An antibody Fv against ComEA, replacement by replacement

The starting design was an antibody Fv that sat with both chains against competence protein ComEA from Oceanospirillales.

Target sequence: MIKHFFTALLVLILSTSSMAFAEGKSAKININTASAKTLDKELKYVGETIAKRIVEYRRKHGNFSSIEELSNVRGIGKKVVEANKKNVVVQ

Starting design: VH: QVQLVQSGAEVKKPGSSVKVSCKASGGSFIYYGLSWVRQAPGQGLEYLGEVKPSSGVTNYNKKFKGRVTITADKSTSTAYMELSSLRSEDTAVYYCARDNGDSDDYSIVMAYWGQGTMVTVSS VL: DVVMTQSPLSLPVTLGQPASISCRSSQSLDDYSGNTYLNWFQQRPGQSPRRLIYKASERDSGVPDRFSGSGSGTDFTLKISRVEAEDVGVYYCMQDISDPITFGQGTKLEIK

A model of the two together, with the target as the first chain:
């Protein structure tokens, strides 16, 4: 009786602290499928013009095979790639 | 620190081709775009196109449709611009220029310039 | 193509006096993210161009603070607060929002 009560209380406390915010994480951005608006909004140091260039690049030259290929887009250099590396996926 | 050294002056006949080189040193060659710009005697600046050395991806000014080819050789840190079917109005100084990206959060076009290559087209 | 129009085309200035160069584009150089794709270059006699200003108002490294850029949309200005002898040359505005990259026709700054 008492052991199940304390076990249930610990689970409830842990449940309220962890589960309440599990869904708050942003998904990583797929640079091969994201819209220009999404790229503009979600990528650091990438505004409307650069985001449109990303979309045009993949339309013209095919999907990116790595995050580093973003630097093929005019206006994107090494620092922009590094700033977004944790938030970006290919595929 | 970034230095761009271009090949020497050329004299060409109409209808021929010219290939100008641009050797980069003092920085990352492969990550930043390299553009070609020309200046006819006493005239302003005109963009020809660019290459990203890492991939060989190019972008050309459509004014030069089919006459310009821009390439990069990563092993020698050298970009090339070839202009074919030359005419007298192609007489100009040809510059290479590299984007800035070493300290920049945002790559900014044409930060570093070569010394220029005079190309004279005459019969 | 985006047309870039500079005025004046010739600018004689007395040493130590201010100078102002205008550049107008045929379409806006701003995007909705608040970036501005306008650049200024200086070409001294017999030399290659040198970038002075990017993003309309950002001075490049090593550019003296007597140079300043301003403007947005289609109207831009390069100012030199006190002209020095080394400032002689041709100044170009350039846009990189739309392909192809295009330059203004140039403004020749001379000391009178």
């Amino acid at each position: 009786m008492i052991k199940h009560f304390f076990t249930a209380l610990l689970v409830l406390i842990l449940s309220t602290s962890s589960m309440a915010f599990a869904e708050g994480k942003s998904a990583k951005i797929n640079i091969n499928t994201a819209s220009a608006k999404t790229l503009d909004k979600e990528l650091k140091y990438v505004g409307e013009t650069i985001a449109k260039r990303i979309v045009e690049y993949r339309r013209k030259h095919g999907n990116f095979s790595s995050i580093e290929e973003l630097s093929n887009v005019r206006g994107i250099g090494k620092k922009v790639v590094e700033a977004n590396k944790k938030n970006v996926v290919v595929q | 620190q970034v230095q761009l050294v271009q090949s020497g002056a050329e004299v060409k006949k109409p209808g021929s081709s010219v290939k100008v080189s641009c050797k980069a040193s003092g920085g990352s060659f492969i990550y930043y775009g390299l553009s070609w710009v020309r200046q006819a005697p006493g005239q302003g600046l005109e963009y020809l196109g660019e290459v990203k050395p890492s991939s060989g991806v190019t972008n050309y000014n459509k004014k030069f449709k089919g006459r310009v080819t821009i390439t990069a050789d990563k092993s020698t840190s050298t970009a090339y611009m070839e202009l074919s079917s030359l005419r007298s109005e192609d007489t100009a100084v040809y510059y290479c220029a590299r984007d800035n990206g070493d300290s920049d959060d945002y790559s900014i076009v044409m930060a570093y310039w070569g010394q220029g290559t005079m190309v004279t087209v005459s019969s | 193509d985006v047309v870039m129009t500079q005025s004046p085309l010739s600018l004689p200035v007395t040493l130590g006096q201010p100078a102002s160069i205008s550049c107008r584009s045929s379409q806006s150089l701003d995007d909705y993210s608040g970036n501005t794709y306008l650049n200024w270059f200086q070409q001294r006699p017999g030399q290659s161009p040198r970038r002075l200003i990017y993003k309309a108002s950002e001075r490049d490294s090593g550019v003296p603070d007597r140079f300043s850029g301003s403007g947005s949309g289609t109207d831009f200005t390069l100012k030199i607060s006190r002209v020095e002898a080394e400032d002689v040359g041709v100044y170009y505005c350039m846009q990189d929002i739309s392909d192809p990259i295009t330059f203004g026709q140039g403004t020749k700054l001379e000391i009178k």

All structures here were computed, and every verdict on binding is a prediction drawn from a modelled interface rather than a measurement. Binder residues are marked heavy or light and numbered sequentially along each chain.

Light CDR-L1 lay across target Asp40 and the stretch from Gly47 to Thr49. Heavy CDR-H2 met the helical target residues Ser71 and Asn72, while CDR-H3 ran beside the loop that follows them. From that loop, target Arg74 reached between the two chains and formed salt bridges with heavy Glu50 and light Asp99. Each step was made on, and compared with, the best design so far, called the reference.

1. The first replacement was light p.Tyr32Ser, where the tyrosine had rested against target Glu48 and hydrogen-bonded to it through its own backbone. It was predicted to be about neutral for binding, and the starting design remained the reference. Serine held on to Glu48 and added hydrogen bonds to that residue's backbone and to target Asp40, but light Ser33 lost its own bond to Asp40. Gains and losses probably cancelled.

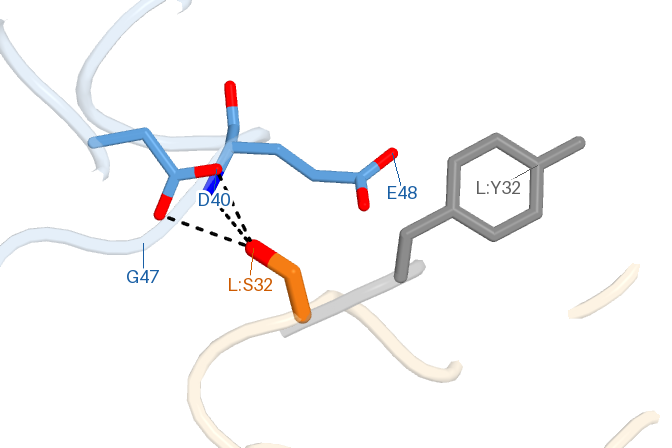
Light p.Tyr32Ser is shown with the old side chain in gray, the new one in orange, and target Asp40, Gly47 and Glu48 in blue. Here and below, any dashes link polar atoms that lie close in one sampled model; the description keeps to bonds found in a majority of the models.

2. Heavy p.Lys52His changed a CDR-H2 lysine that lay against target Ser71 and Asn72 and bonded to the Ser71 backbone. The complex was predicted to form far more readily, and this variant became the reference. Histidine kept the backbone bond and packed against target Asn72 and Arg74. A flat, largely neutral ring is plausibly a better neighbour for arginine than another positive charge.

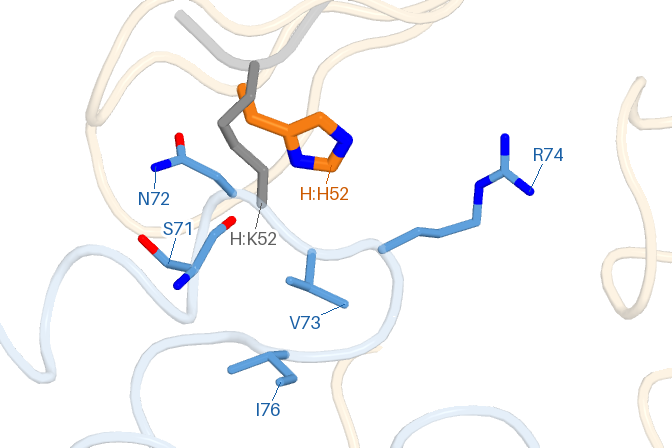
Heavy p.Lys52His is shown beside target Ser71, Asn72 and Arg74.

3. Light p.Asp31Ala removed a carboxylate that sat near the like charge of target Glu48 and hydrogen-bonded to the side chain and backbone of target Thr49. The mutant was expected to bind far less avidly than the reference and was dropped. No reliable pose emerged, so its contacts could not be read. Anchoring to Thr49 presumably mattered more than any repulsion from Glu48.

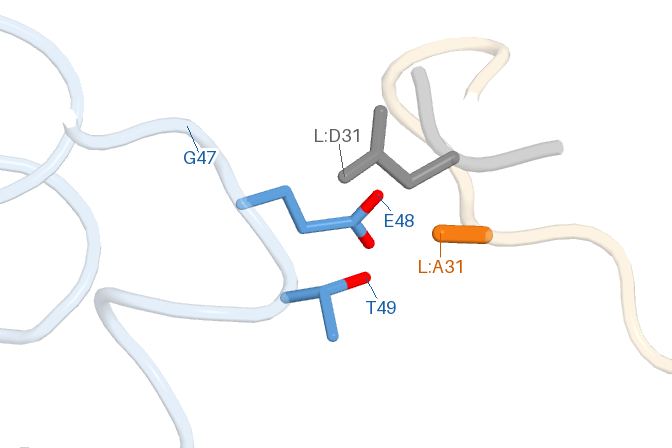
Light p.Asp31Ala is shown with target Gly47, Glu48 and Thr49.

4. Heavy p.Glu50Gln put an amide in place of an acid that was salt-bridged to target Arg74. Predicted binding was greatly weakened relative to the reference, so glutamate stayed. Glutamine still touched the arginine, but the salt bridge went, as did the arginine's hydrogen bond with framework heavy Tyr47 and its packing with heavy His52. Since the two side chains are similar in size, the charge was probably what organised this site.

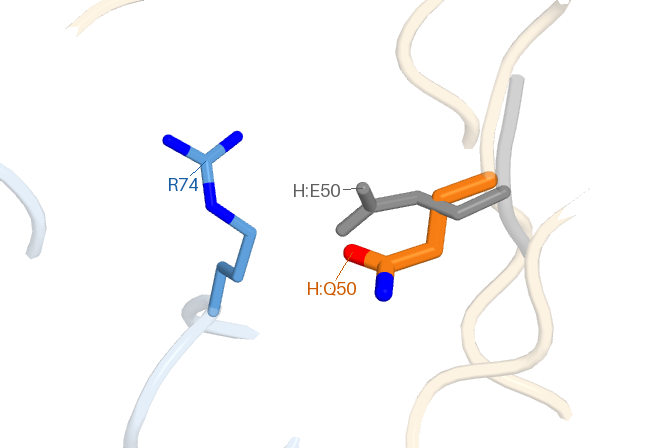
Heavy p.Glu50Gln is shown next to target Arg74.

5. Heavy p.Ser54Lys lengthened a CDR-H2 residue that only grazed target Glu68, Glu69, Ser71 and Asn72. With this variant, interaction with the target was predicted to be strongly disfavoured, and it was set aside. Lysine made no salt bridge to either glutamate, while heavy Tyr47 and His52 lost contact with target Arg74. The new charge may have given up some hydration without finding a partner.

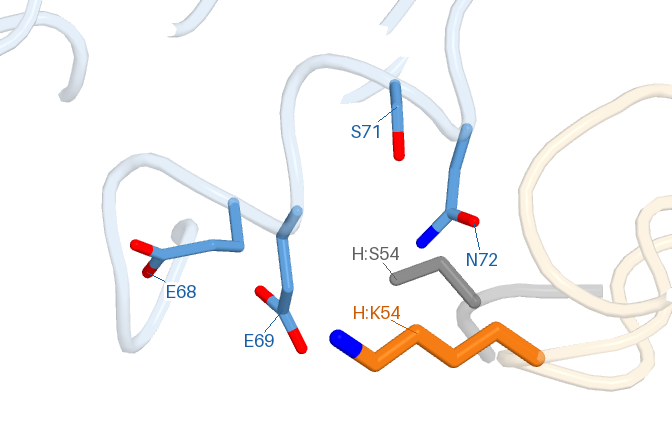
Heavy p.Ser54Lys is shown among target Glu68, Glu69, Ser71 and Asn72.

6. Heavy p.Tyr106His altered a CDR-H3 tyrosine that, in the reference, merely brushed target Tyr45, Gly75 and Val80. The prediction classed it as affinity-enhancing, and it joined heavy His52 in a new reference. Histidine packed against Val80, which suggests that the smaller ring settled more easily onto this nonpolar patch.

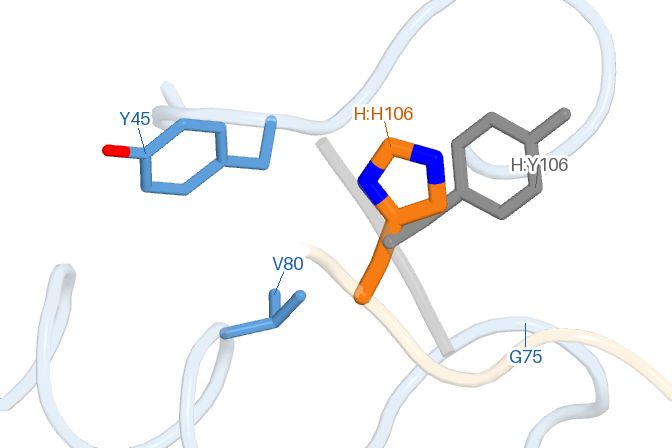
Heavy p.Tyr106His is shown with target Tyr45, Gly75 and Val80.

7. Light p.Ser33Arg replaced a serine that nestled against target Gly47 and hydrogen-bonded to target Asp40 and the Glu48 backbone. It was computed to be unfavourable for binding and was not kept. Arginine formed a salt bridge with Asp40 but gave up the Gly47 and Glu48 contacts. The ion pair apparently did not repay the loss of a close fit against the target's main chain.

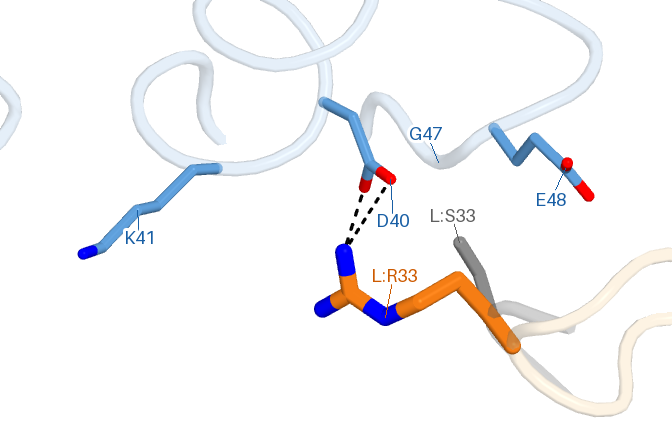
Light p.Ser33Arg is shown near target Asp40, Lys41, Gly47 and Glu48.

8. Light p.Tyr32Lys placed a positive charge where tyrosine packed against target Glu48 and bonded to it from the main chain. The complex was predicted to form about as readily as before, leaving the reference unchanged. Lysine reproduced those contacts without adding a salt bridge. Taken with the serine of step 1, this suggests that the position worked mainly through its backbone.

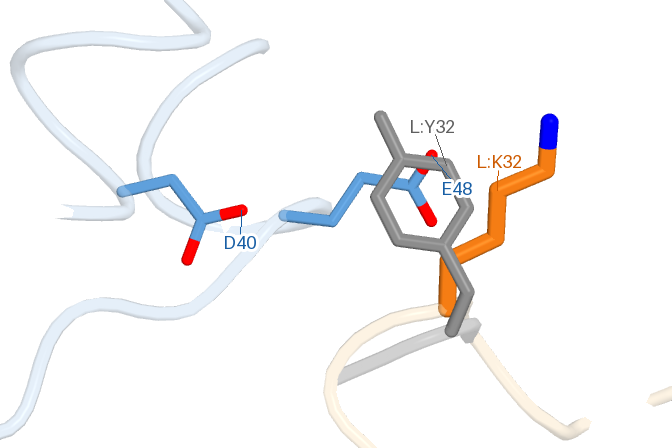
Light p.Tyr32Lys is shown beside target Asp40 and Glu48.

9. Heavy p.His52Ile exchanged the ring lying against target Asn72 and Arg74 for a branched aliphatic group. This mutant was expected to bind much less avidly, so histidine was retained. Isoleucine touched Asn72 but not Arg74. Heavy Tyr47 also lost its bond to that arginine, and heavy Tyr31 came away from target Gly77 and Val81. Being uncharged was evidently not enough, and the ring's shape or polarity probably counted too.

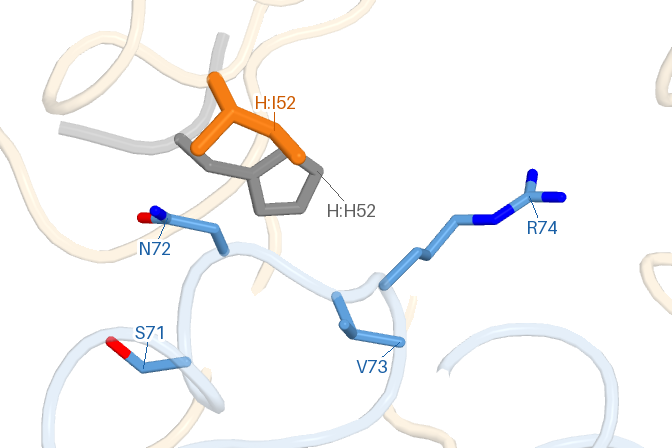
Heavy p.His52Ile is shown with target Ser71, Asn72, Val73 and Arg74.

10. Light p.Ser33His introduced a ring where serine met target Asp40, Gly47 and the Glu48 backbone. The computed call was binding much weaker than the reference's, and the replacement was discarded. Histidine still bonded to Asp40 and leaned on Glu48, but the Gly47 contact and the bond to the Glu48 backbone were gone. Light Asp31 also lost its bond to the backbone of target Thr49, as though the added bulk had nudged the loop away.

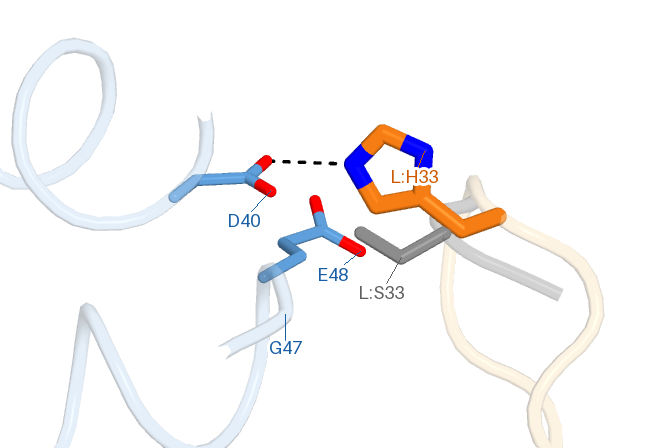
Light p.Ser33His is shown against target Asp40, Gly47 and Glu48.

11. Heavy p.Tyr31Glu put an acid in CDR-H1, where tyrosine lay on target Gly77, Lys78 and Val81. Interaction was predicted to be heavily disfavoured, and tyrosine stayed. Glutamate only skimmed target Ser71, Asn72 and Lys78. Heavy Gly101 gained a backbone hydrogen bond and heavy Asp102 a salt bridge with Lys78, but heavy Tyr32, Tyr47 and Ser55 all lost contacts. Without the aromatic support, the binder seems to have shifted into a poorer position.

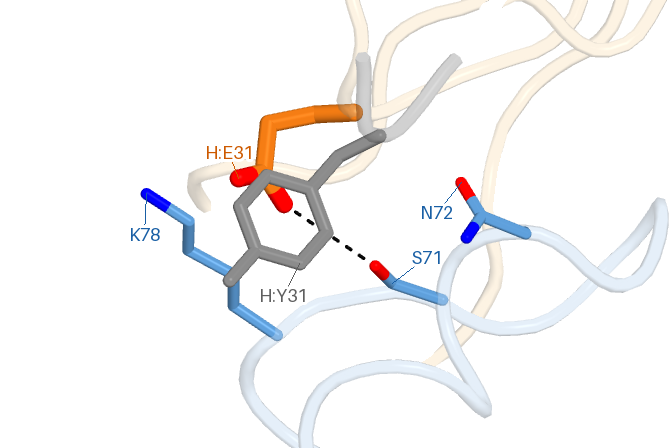
Heavy p.Tyr31Glu is shown with target Ser71, Asn72 and Lys78, the old binder laid onto the new pose.

12. Heavy p.Asp102Asn neutralised a CDR-H3 residue in glancing contact with target Lys79. It was classed as affinity-reducing in the prediction and was not carried forward. Asparagine made no consistent contact with the target. So small a change in contacts hardly explains the result, though longer-range attraction to target Lys78 and Lys79 may have been lost.

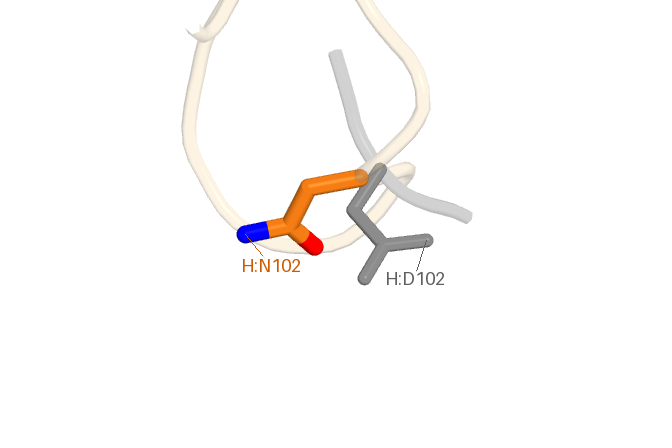
Heavy p.Asp102Asn is shown with no target residue close enough to be drawn.

13. Light p.Ser33Tyr set a large aromatic group in place of the serine held by target Asp40, Gly47 and Glu48. It was predicted to be highly unfavourable for binding, and serine again remained. The variant could not be placed on the target with confidence. Crowding is the likely cause, since arginine and histidine, also larger than serine, had fared poorly here.

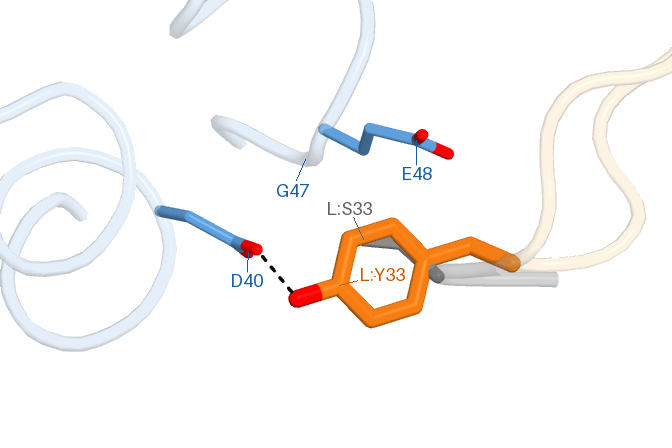
Light p.Ser33Tyr is shown with target Asp40, Gly47 and Glu48.

14. Heavy p.Ser54Leu changed the serine that sat loosely by target Glu68, Glu69, Ser71 and Asn72. The complex was predicted to form more readily, and this design became the reference. Leucine packed against both glutamates, and heavy Tyr32 gained contact with target Lys78, although heavy Tyr31 left target Gly77 and Val81. Glutamates have nonpolar stems, which leucine could probably cover where serine was too short, without the hydration cost of lysine's charge.

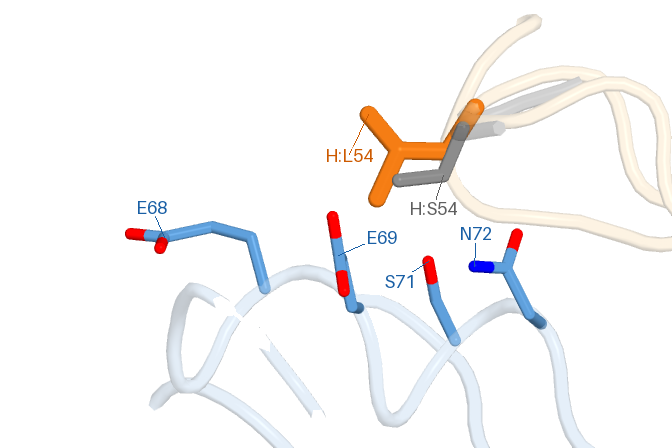
Heavy p.Ser54Leu is shown beside target Glu68, Glu69, Ser71 and Asn72.

15. Heavy p.Asp104Trp greatly enlarged a CDR-H3 residue that lightly touched target Tyr45 and Lys79. The mutant was expected to bind much as the reference did and was not adopted. Tryptophan made the same marginal contacts, so the position probably lay too near the rim for its size or charge to matter.

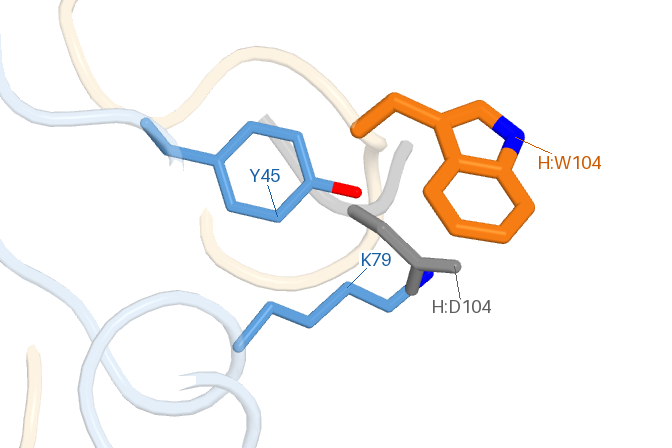
Heavy p.Asp104Trp is shown near target Tyr45 and Lys79.

16. Heavy p.Ser103Gly removed a side chain that just reached target Lys79. Predicted binding was essentially unchanged, and the reference stood. Glycine formed a backbone-to-backbone hydrogen bond with target Gly75, while heavy Ser107 lost the equivalent bond. The loop seems to have traded one partner for another at no net gain.

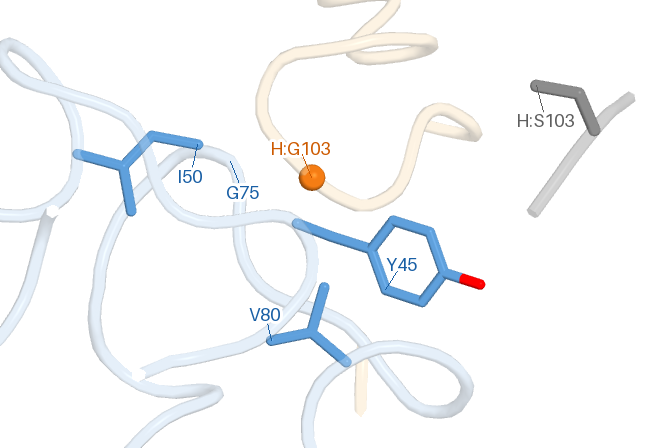
Heavy p.Ser103Gly is shown with target Tyr45, Ile50, Gly75 and Val80, the old binder laid onto the new pose.

17. Heavy p.His52Lys restored the starting residue where histidine bonded to the backbone of target Ser71 and packed against Asn72 and Arg74. Interaction was computed to be strongly disfavoured, so histidine was kept. Lysine retained only the Asn72 contact, and heavy Ser55 and Val57 each lost an interaction with that asparagine. This mirrored step 2 and again suggested that a flexible cation suits the neighbourhood of Arg74 poorly.

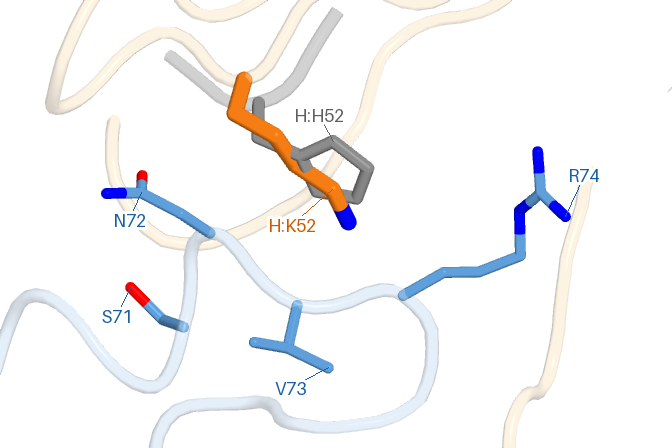
Heavy p.His52Lys is shown next to target Ser71, Asn72, Val73 and Arg74.

18. Heavy p.His52Leu put a purely nonpolar side chain in place of the same histidine, with its contacts to target Ser71, Asn72 and Arg74. It was predicted to be sharply affinity-reducing, and the reference was retained. There was no dependable pose to inspect. Like isoleucine, leucine has neither a flat face nor a polar group, which may be why it could not stand in for histidine.

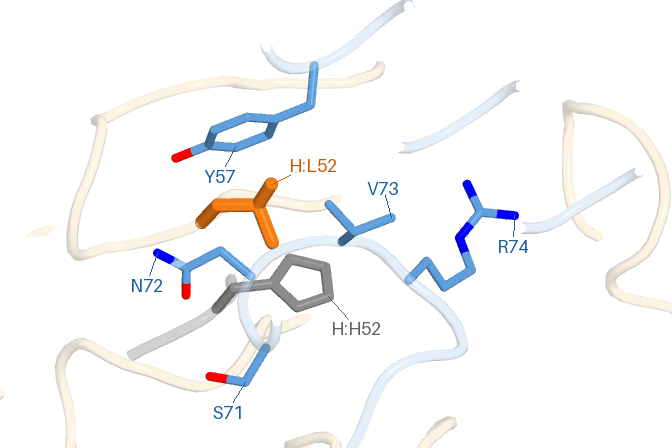
Heavy p.His52Leu is shown with target Tyr57, Ser71, Asn72 and Arg74.

The best design overall came from step 14 and carried heavy p.Lys52His/p.Ser54Leu/p.Tyr106His, with the light chain unchanged. It was predicted to bind far better than the start, and its interface was modelled with confidence.

Final design: VH: QVQLVQSGAEVKKPGSSVKVSCKASGGSFIYYGLSWVRQAPGQGLEYLGEVHPLSGVTNYNKKFKGRVTITADKSTSTAYMELSSLRSEDTAVYYCARDNGDSDDHSIVMAYWGQGTMVTVSS VL: DVVMTQSPLSLPVTLGQPASISCRSSQSLDDYSGNTYLNWFQQRPGQSPRRLIYKASERDSGVPDRFSGSGSGTDFTLKISRVEAEDVGVYYCMQDISDPITFGQGTKLEIK

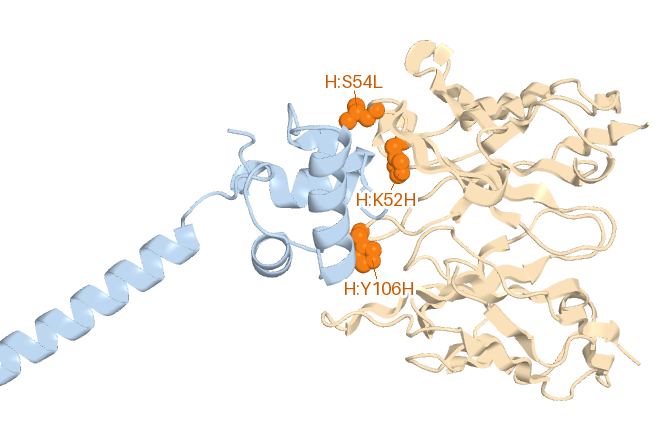
The whole final complex is shown with the target in pale blue, the binder in pale orange, and the side chains that differ from the start as orange spheres.

The predictions favour a binder built around target Arg74. That means an acid at heavy 50 and a flat, polar histidine at heavy 52, where lysine, isoleucine and leucine all did far worse. Heavy Tyr47 and Val109 and light Asp99 and Ile101 completed the modelled site, though none of them was varied.

Around this centre, the predictions favour side chains that pack: leucine at heavy 54 against target Glu68 and Glu69, tyrosine at heavy 31 beside target Lys78, and histidine at heavy 106. That histidine met target Val80 when introduced and Ile50 in the final model, so its exact partner is less certain. On the light chain, they favour Asp31 bonded to target Thr49 and a small, polar Ser33 close to the target backbone. Light 32, heavy 103 and heavy 104 tolerated the replacements tried.

The changes to avoid are bulk at light 33, loss of the acids at heavy 50, heavy 102 and light 31, and charges added merely because an opposite charge lies nearby. Lysine at heavy 54, arginine at light 33 and glutamate at heavy 31 all had such neighbours, and each lowered predicted binding.